Designing a minibinder against glutaredoxin

This site on glutaredoxin asks a binder to cover valines and tyrosines on exposed strands while also accommodating backbone polar groups and neighbouring loops that carry both acids and bases. The binder is a helical protein of 79 residues.

Target sequence: MENSQLRAKIYGIPEDVYRCAGCAAVKEIFDEFKIPYEFIDVIYMAGDVQYNYKAIEEAAKASGVFPSKRVNYPVVILGGVYYPNLRTIKERLGELGYDIDSLD

Starting binder sequence: NGLSRREIEELNARVREIILEAFRILSERNPGMSDEEVLNIILGGIAAVMSRVVESEDDMEFQLDVLRINYRVRKERLQ

Co-folded model of the target and the binder:
């Protein structure tokens, strides 16, 4: 069955741990264009700060740094493809017909 | 994986209590030592564990990142 809707996955840091400006920026873009996404917490609060090692491994593999666990967040998968930064995400959305000029 | 977030929280609390108690005992039993000197001894014990379970310098740097983040978050909350 073909998927006719563009979807995204974001490996990132939830706001209740600390601010991740890149995570917020990507979420804002996807919210504006109504692109559904899954946000996967790579870190969370459990009394202390705790790392989600399975999610980190997935993010490391997707971004090409595996076996290193030192990943730059967010790691964004758009339509099944990894994009390394906000600029390339915007470029891809423009190619797909989204009005990227409407983003300030 | 395996443990719930609640179970991890309980383990974190238990281990924190053990480490803080070790700090307290070391300080009380060695009144001439500064807090920095006591911390150095505790870090030595942590390094011994790390040397057995952390295999690469990159993984060692990751563990330092874990420590750094935990310190920063806790300092922010103590204010």
């Amino acid at each position: 069955m073909e998927n006719s809707q563009l979807r995204a996955k974001i490996y990132g840091i939830p706001e209740d741990v600390y601010r991740c400006a890149g995570c917020a920026a990507v979420k804002e873009i996807f919210d504006e264009f109504k692109i559904p996404y899954e946000f996967i917490d790579v870190i969370y609060m459990a009394g202390d700060v705790q790392y989600n090692y399975k999610a980190i491994e997935e993010a490391a593999k997707a971004s090409g740094v595996f076996p290193s666990k030192r990943v730059n967040y967010p790691v964004v998968i758009l339509g099944g493809v990894y994009y390394p930064n906000l600029r390339t995400i915007k470029e891809r959305l423009g190619e797909l017909g989204y009005d990227i000029d409407s983003l300030d | 994986n395996g443990l719930s977030r609640r179970e991890i929280e309980e383990l974190n609390a238990r281990v924190r209590e053990i480490i803080l108690e070790a700090f307290r005992i070391l300080s009380e039993r060695n009144p001439g030592m500064s807090d920095e000197e006591v911390l150095n001894i505790i870090l030595g014990g942590i390094a011994a564990v790390m040397s057995r379970v952390v295999e690469s310098e990159d993984d060692m740097e990751f563990q330092l990142d874990v420590l750094r983040i935990n310190y920063r978050v806790r300092k922010e909350r103590l204010q």

Every structure and outcome here is computed, and none comes from an assay.

At the start, the binder's first helix lies against target residues Tyr44 to Gln50. Its third helix runs from the target's Ser68, Lys69 and Arg70, across Tyr51 and Val49, to Asp48 and Asp16. Each design applies swaps to the best design so far, initially the starting binder.

Ile18 to Leu seems inconsequential for predicted binding. Neither side chain keeps a contact with the target from this position in the first helix, and the two are similar in size and hydrophobicity. Ile18 stays.

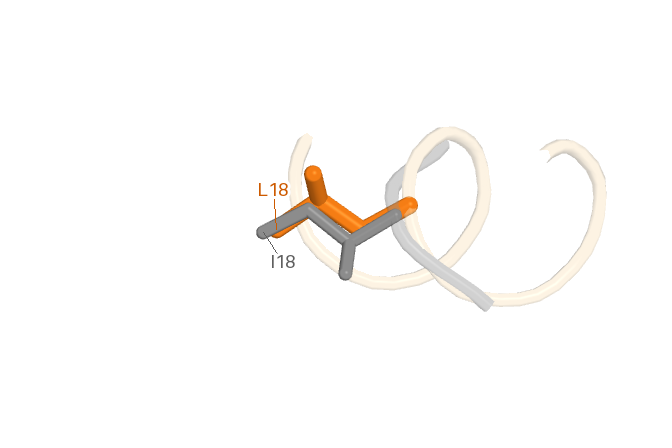
Ile18 to Leu, old side chain gray and new orange, with no target residue (blue in close-ups) near enough to draw. The close-ups each come from a single predicted structure, whose polar contacts are dashed; a bond that most other predictions lack is treated as absent in the text.

With Val66 to Gly and Arg72 to Glu, predicted binding comes out far stronger. In the third helix, Val66 rests against target Tyr51, whereas Gly66 hydrogen bonds to it through the backbone. Binder Phe62 gains its own backbone hydrogen bond to Tyr51 and reaches target Ile56, and binder Asp58 meets target Arg70. Position 72 has no lasting contact either way. Removing the valine plausibly lets the helix settle closer, although neither swap is tested alone. Both carry forward.

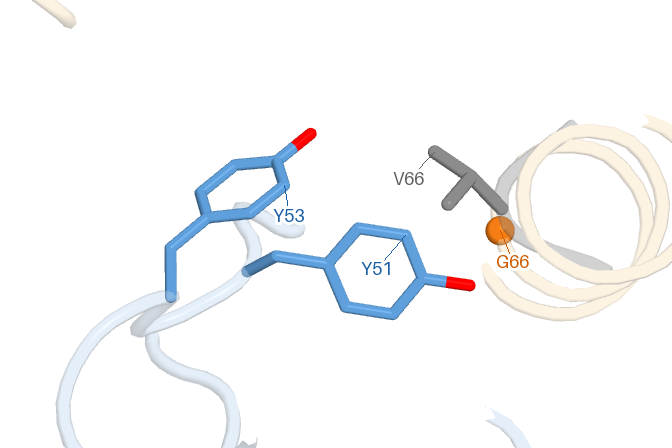
Val66 to Gly, with target Tyr51 and Tyr53.

Flagging Asn70 to Met with Val73 to Phe: predicted to be far looser than the best design so far. Asn70 hydrogen bonds to the backbone of target Val49, which methionine only grazes. Phe73 keeps the valine's contacts with target Met45 and Val49 but loses Val17, and binder Ile69 and Arg77 also lose packing. The missing bond, the bulky ring or both may unseat this end of the third helix. Neither swap is kept.

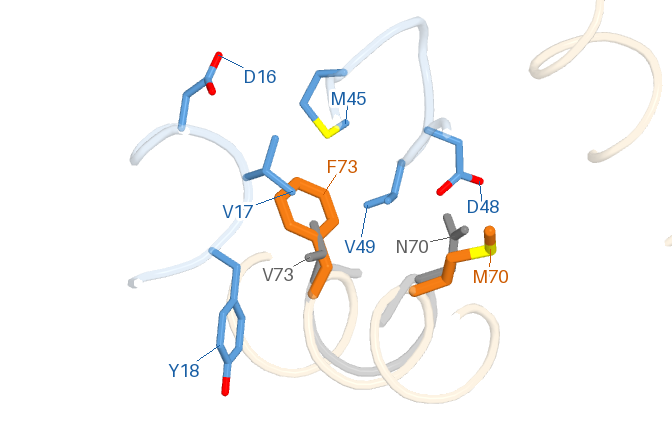
Asn70 to Met and Val73 to Phe, with target Val17, Met45 and Val49 among the residues shown.

Against the target, Asn12 to Trp makes for an essentially unchanged binder in the prediction. This first-helix position trades hydrogen bonds to target Gln50 and the Ala46 backbone for packing against Gly47 and Asp48 and a hydrogen bond to Asp48. Among other shifts, binder Arg16 loses its salt bridge to that aspartate. Gains and losses appear to cancel, and Asn12 stays.

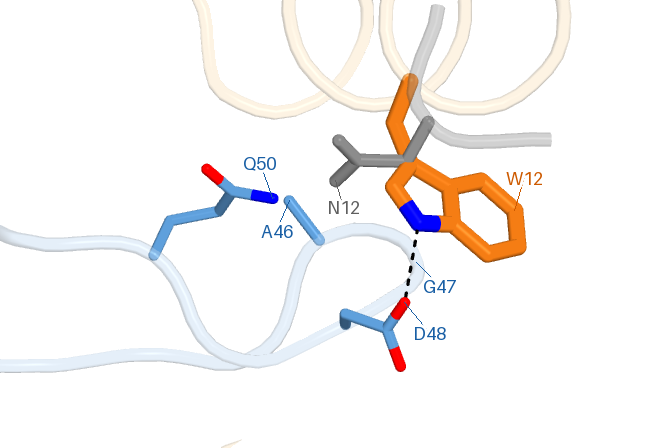
Asn12 to Trp, with target Ala46, Gly47, Asp48 and Gln50.

It seems that Glu61 to Pro is unfavorable to modelled binding. Proline still touches target Arg70, as glutamate does, but binder Asp58 loses its hold on target Ser68 and Arg70. Proline constrains the backbone and lacks an amide hydrogen, so it may distort the start of the third helix. The swap is dropped.

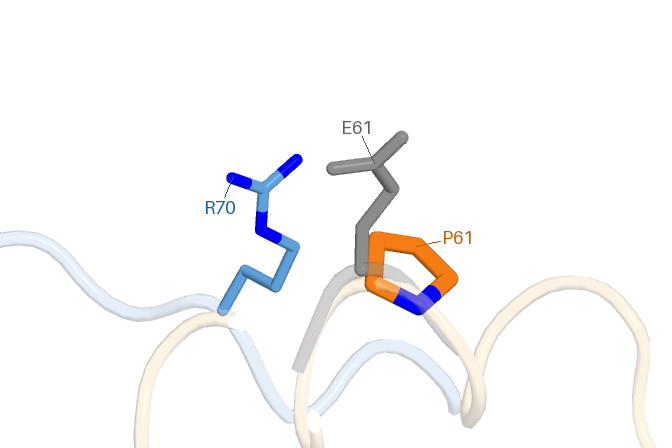
Glu61 to Pro, with target Arg70.

With Glu9 to Ala, computed binding comes out stronger. Glutamate lies against target Ala46 and Gly47 without a charged partner, while alanine touches only Ala46. A small, helix-favoring residue may spare the cost of holding an acid against a loop that also carries target Asp48. Ala9 carries forward.

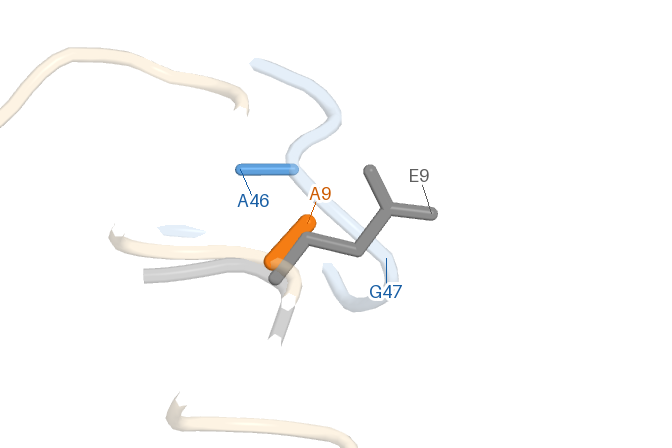
Glu9 to Ala, with target Ala46 and Gly47.

Flagging Arg29 to Glu: probably indistinguishable from the best design so far in predicted binding. Neither residue engages the target from this part of the first helix, which may be why even a charge reversal is tolerated. Arg29 stays.

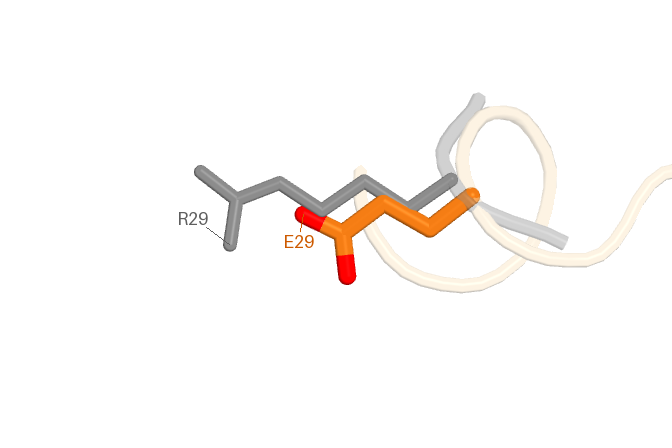
Arg29 to Glu, with no target residue close enough to show.

Ile69 to Arg with Val73 to Arg makes for a far worse predicted binder. The original pair covers a hydrophobic patch, Ile69 on target Tyr18 and Val49, and Val73 on target Val17, Met45 and Val49. The new design cannot be placed reliably, so its contacts are unknown, but burying two long, charged side chains there is likely costly. Both swaps are dropped.

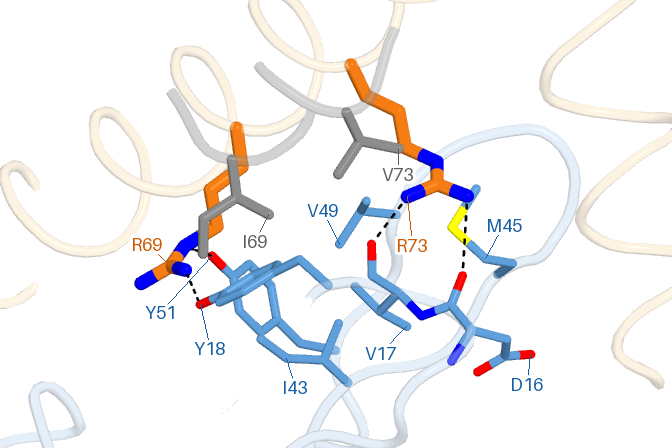
Ile69 to Arg and Val73 to Arg, with target residues including Val17, Tyr18, Met45 and Val49.

Ala9 to Phe and Asp58 to Ala, placed together in the best design so far, seem unfavorable to predicted binding. Phe9 extends beyond target Ala46 to Gly47, and nearby binder Asn12 shifts its hydrogen bonds to target Asp48. Ala58 gives up the aspartate's hydrogen bond to target Ser68 and its contact with Arg70, which binder Phe62 also loses. The losses at this loop could explain the result, though the new ring may contribute. Neither is kept.

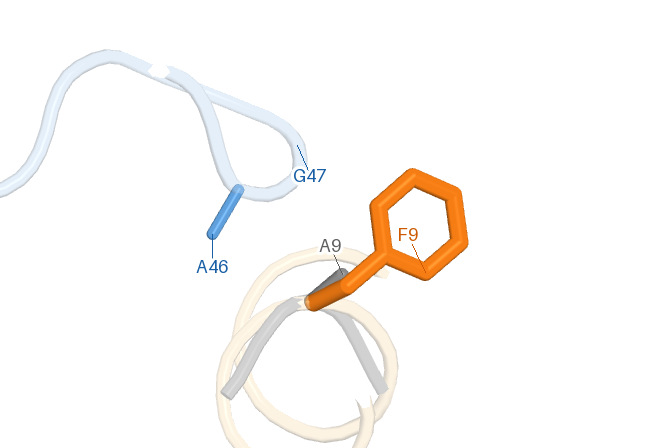
Ala9 to Phe, with target Ala46 and Gly47.

With Asp58 to Thr and Glu61 to Arg, modelled binding comes out weaker. Threonine touches target Ser68 but loses the hydrogen bond to it and the contact with target Arg70. Arg61 still lies against Arg70, now bringing two positive charges together. Both swaps remove an acid beside a basic loop, a plausible shared cost, and both are discarded.

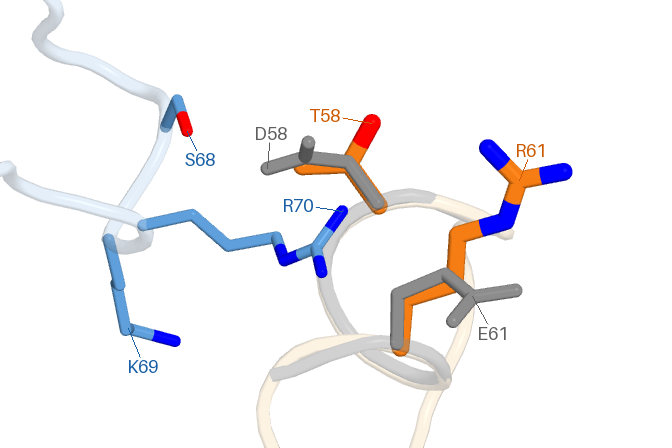
Asp58 to Thr and Glu61 to Arg, with target Ser68, Lys69 and Arg70.

Flagging Asp58 to Gln on its own: expected to be looser than the best design so far. Glutamine only brushes target Ser68 and Arg70, and the hydrogen bond to the serine is gone. This isolates position 58 and suggests that polarity is not enough: aspartate's short reach, its charge or both seem to matter. Asp58 stays.

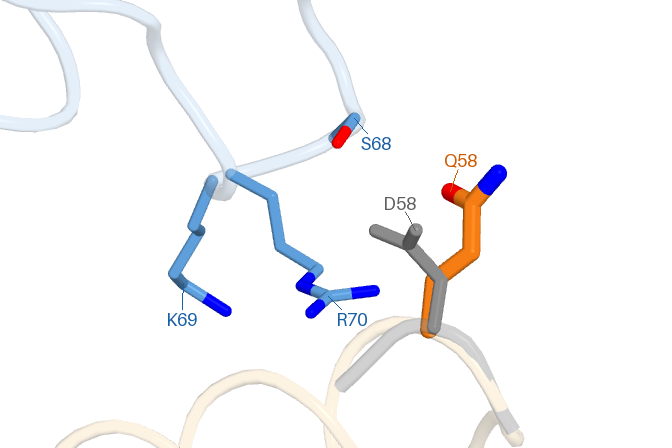
Asp58 to Gln, with target Ser68, Lys69 and Arg70.

Against the target, Glu61 to Asp with Asn70 to Gln is predicted to make a far worse binder. Asp61 adds a salt bridge to its contact with target Arg70. Gln70, one carbon longer than asparagine, hydrogen bonds to target Tyr51 in place of the Val49 backbone, while binder Phe62 loses its bond to Tyr51 and its packing against Arg70. The extra length may upset the fit more than a salt bridge can repay, though the swaps are not separated. Neither is kept.

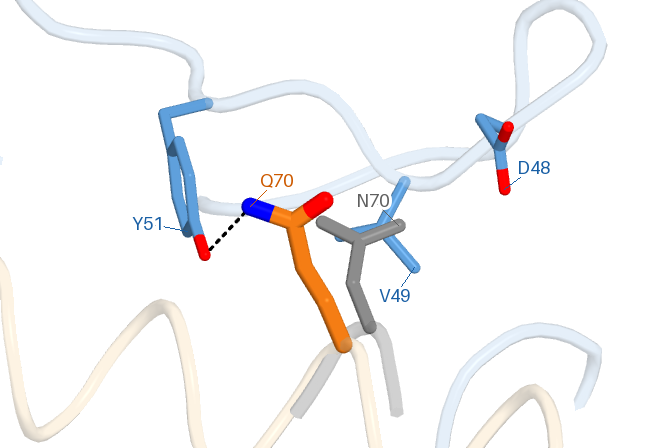
Asn70 to Gln, with target Asp48, Val49 and Tyr51.

It seems that Arg68 to Lys is of little consequence for computed binding. Although it sits in the third helix, neither side chain holds a target contact, and the positive charge is preserved. Arg68 stays.

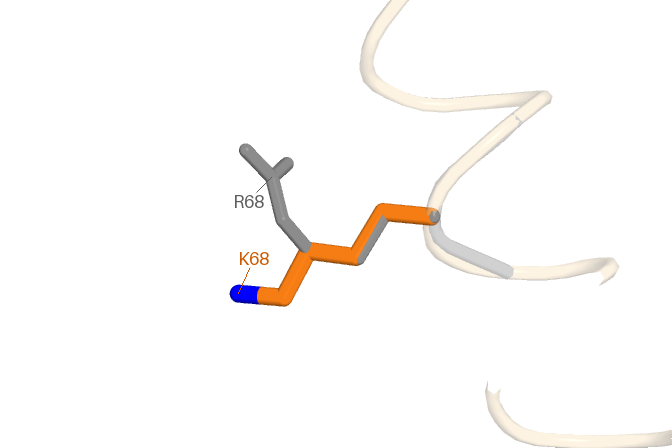
Arg68 to Lys, with no target residue near enough to draw.

With Phe62 to Arg and Asp65 to Glu, predicted binding comes out far weaker. Phe62 nestles among target Tyr51, Tyr53, Ile56, Lys69 and Arg70, and Asp65 forms a salt bridge with that arginine. The new design has no dependable placement. An arginine probably fits poorly in a hydrophobic hollow with a positive rim, and the longer acid may also be at fault. Both are dropped.

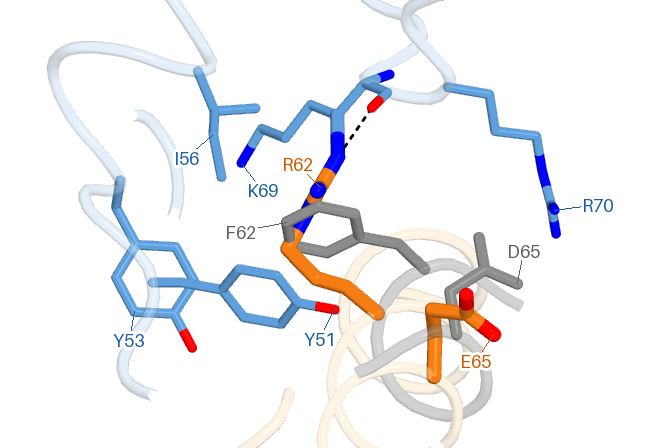
Phe62 to Arg and Asp65 to Glu, with target Tyr51, Tyr53, Ile56, Lys69 and Arg70.

Flagging Phe62 to Leu: modelled as far looser than the best design so far. Leucine keeps the backbone hydrogen bond to target Tyr51 and still touches Tyr51, Lys69 and Arg70, but no longer reaches Tyr53 or Ile56. New contacts from binder Asp58 and Ile69 do not compensate. Hydrophobicity alone appears insufficient without the ring's size and flat shape. Phe62 stays.

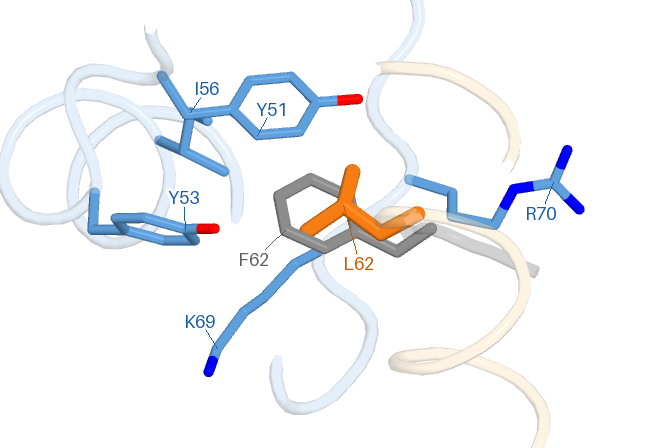
Phe62 to Leu, with target Tyr51, Tyr53, Ile56, Lys69 and Arg70.

Ala9 to His with Asn70 to Leu makes for a far worse binder by computation. No trustworthy arrangement of the complex emerges, so the explanation rests on the old contacts. Leucine's side chain cannot replace the hydrogen bond to the backbone of target Val49, and histidine adds bulk beside target Ala46. Either could contribute, and neither is kept.

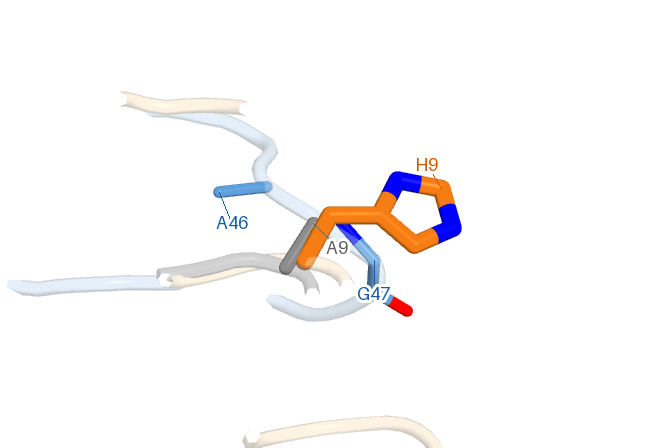
Ala9 to His, with target Ala46 and Gly47.

Asp59 to Tyr and Glu61 to Phe together seem strongly unfavorable to predicted binding. Asp59 forms a salt bridge with target Lys69, and Glu61 lies along target Arg70. With both acids replaced by rings, the binder's position is too uncertain to read contacts from. Lost charge complementarity is a reasonable guess, and the acids stay.

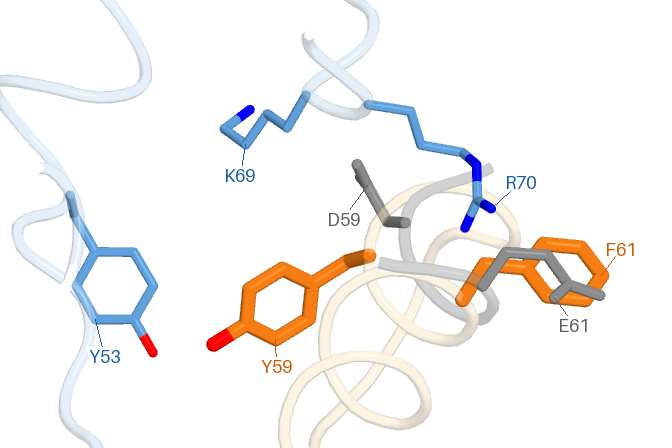
Asp59 to Tyr and Glu61 to Phe, with target Tyr53, Lys69 and Arg70.

With Asp59 to Asn and Arg74 to Val, computed binding comes out far weaker. Salt bridges to target Lys69 and Asp48, respectively, dwindle to glancing contacts. Asparagine keeps roughly the shape of aspartate without its charge, while valine has neither arginine's charge nor its reach. These bridges may secure opposite ends of the third helix, though their separate shares are unknown. Both swaps are discarded.

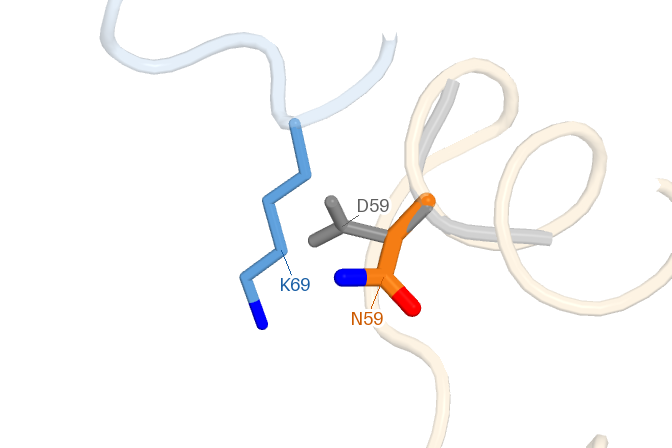
Asp59 to Asn, with target Lys69.

Flagging binder Ala47 to Gly: predicted to be tighter than the best design so far. This second-helix position has no stable target contact before or after. Elsewhere, binder Asn12 moves its hydrogen bonds from target Ala46 and Gln50 to Asp48, and binder Val73 loses target Met45. A similar Asn12 shift appears in an earlier design that fares worse, so the contacts do not clearly explain the gain. The swap is kept.

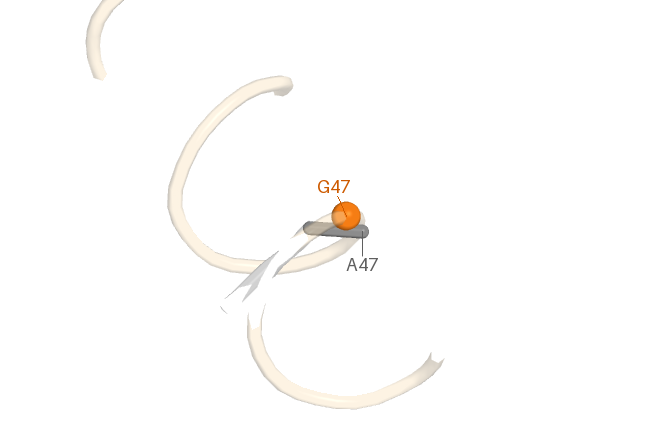
Binder Ala47 to Gly, with no target residue close enough to show.

The best design overall carries Glu9 to Ala, Ala47 to Gly, Val66 to Gly and Arg72 to Glu. It is predicted to bind far better than the start, and its interface is modelled with confidence.

Final binder sequence: NGLSRREIAELNARVREIILEAFRILSERNPGMSDEEVLNIILGGIGAVMSRVVESEDDMEFQLDGLRINYEVRKERLQ

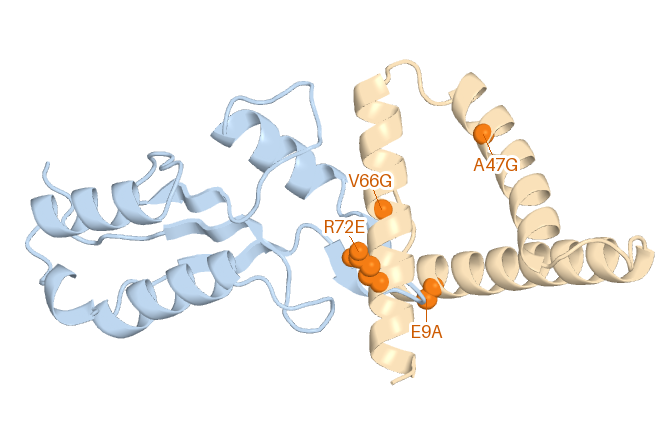
The final complex, with the target pale blue, the binder pale orange and side chains that differ from the start as orange spheres.

The predictions favor an interface carried mainly by the binder's third helix. Position 62 wants phenylalanine's ring, reaching target Tyr51, Tyr53 and Ile56. Around it, acidic Asp58, Asp59, Glu61 and Asp65 face the target loop of Ser68, Lys69 and Arg70, with the most direct evidence for Asp58. Further along, the favored binder has Gly66 against target Tyr51, Asn70 bonded to the backbone of target Val49, modest hydrophobic side chains at 69 and 73, and Arg74 paired with target Asp48. These last preferences all rest on paired swaps, as does the accompanying Glu72.

In the other helices, the predictions favor alanine at binder position 9 and, for unclear reasons, glycine at 47. The swaps tried at 12, 18, 29 and 68 make little difference. The changes to avoid are leucine or arginine at 62, proline at 61, loss of the acids facing the basic loop, arginines on the hydrophobic patch, and replacement of Asn70, since every design lacking that asparagine is predicted to bind far more weakly.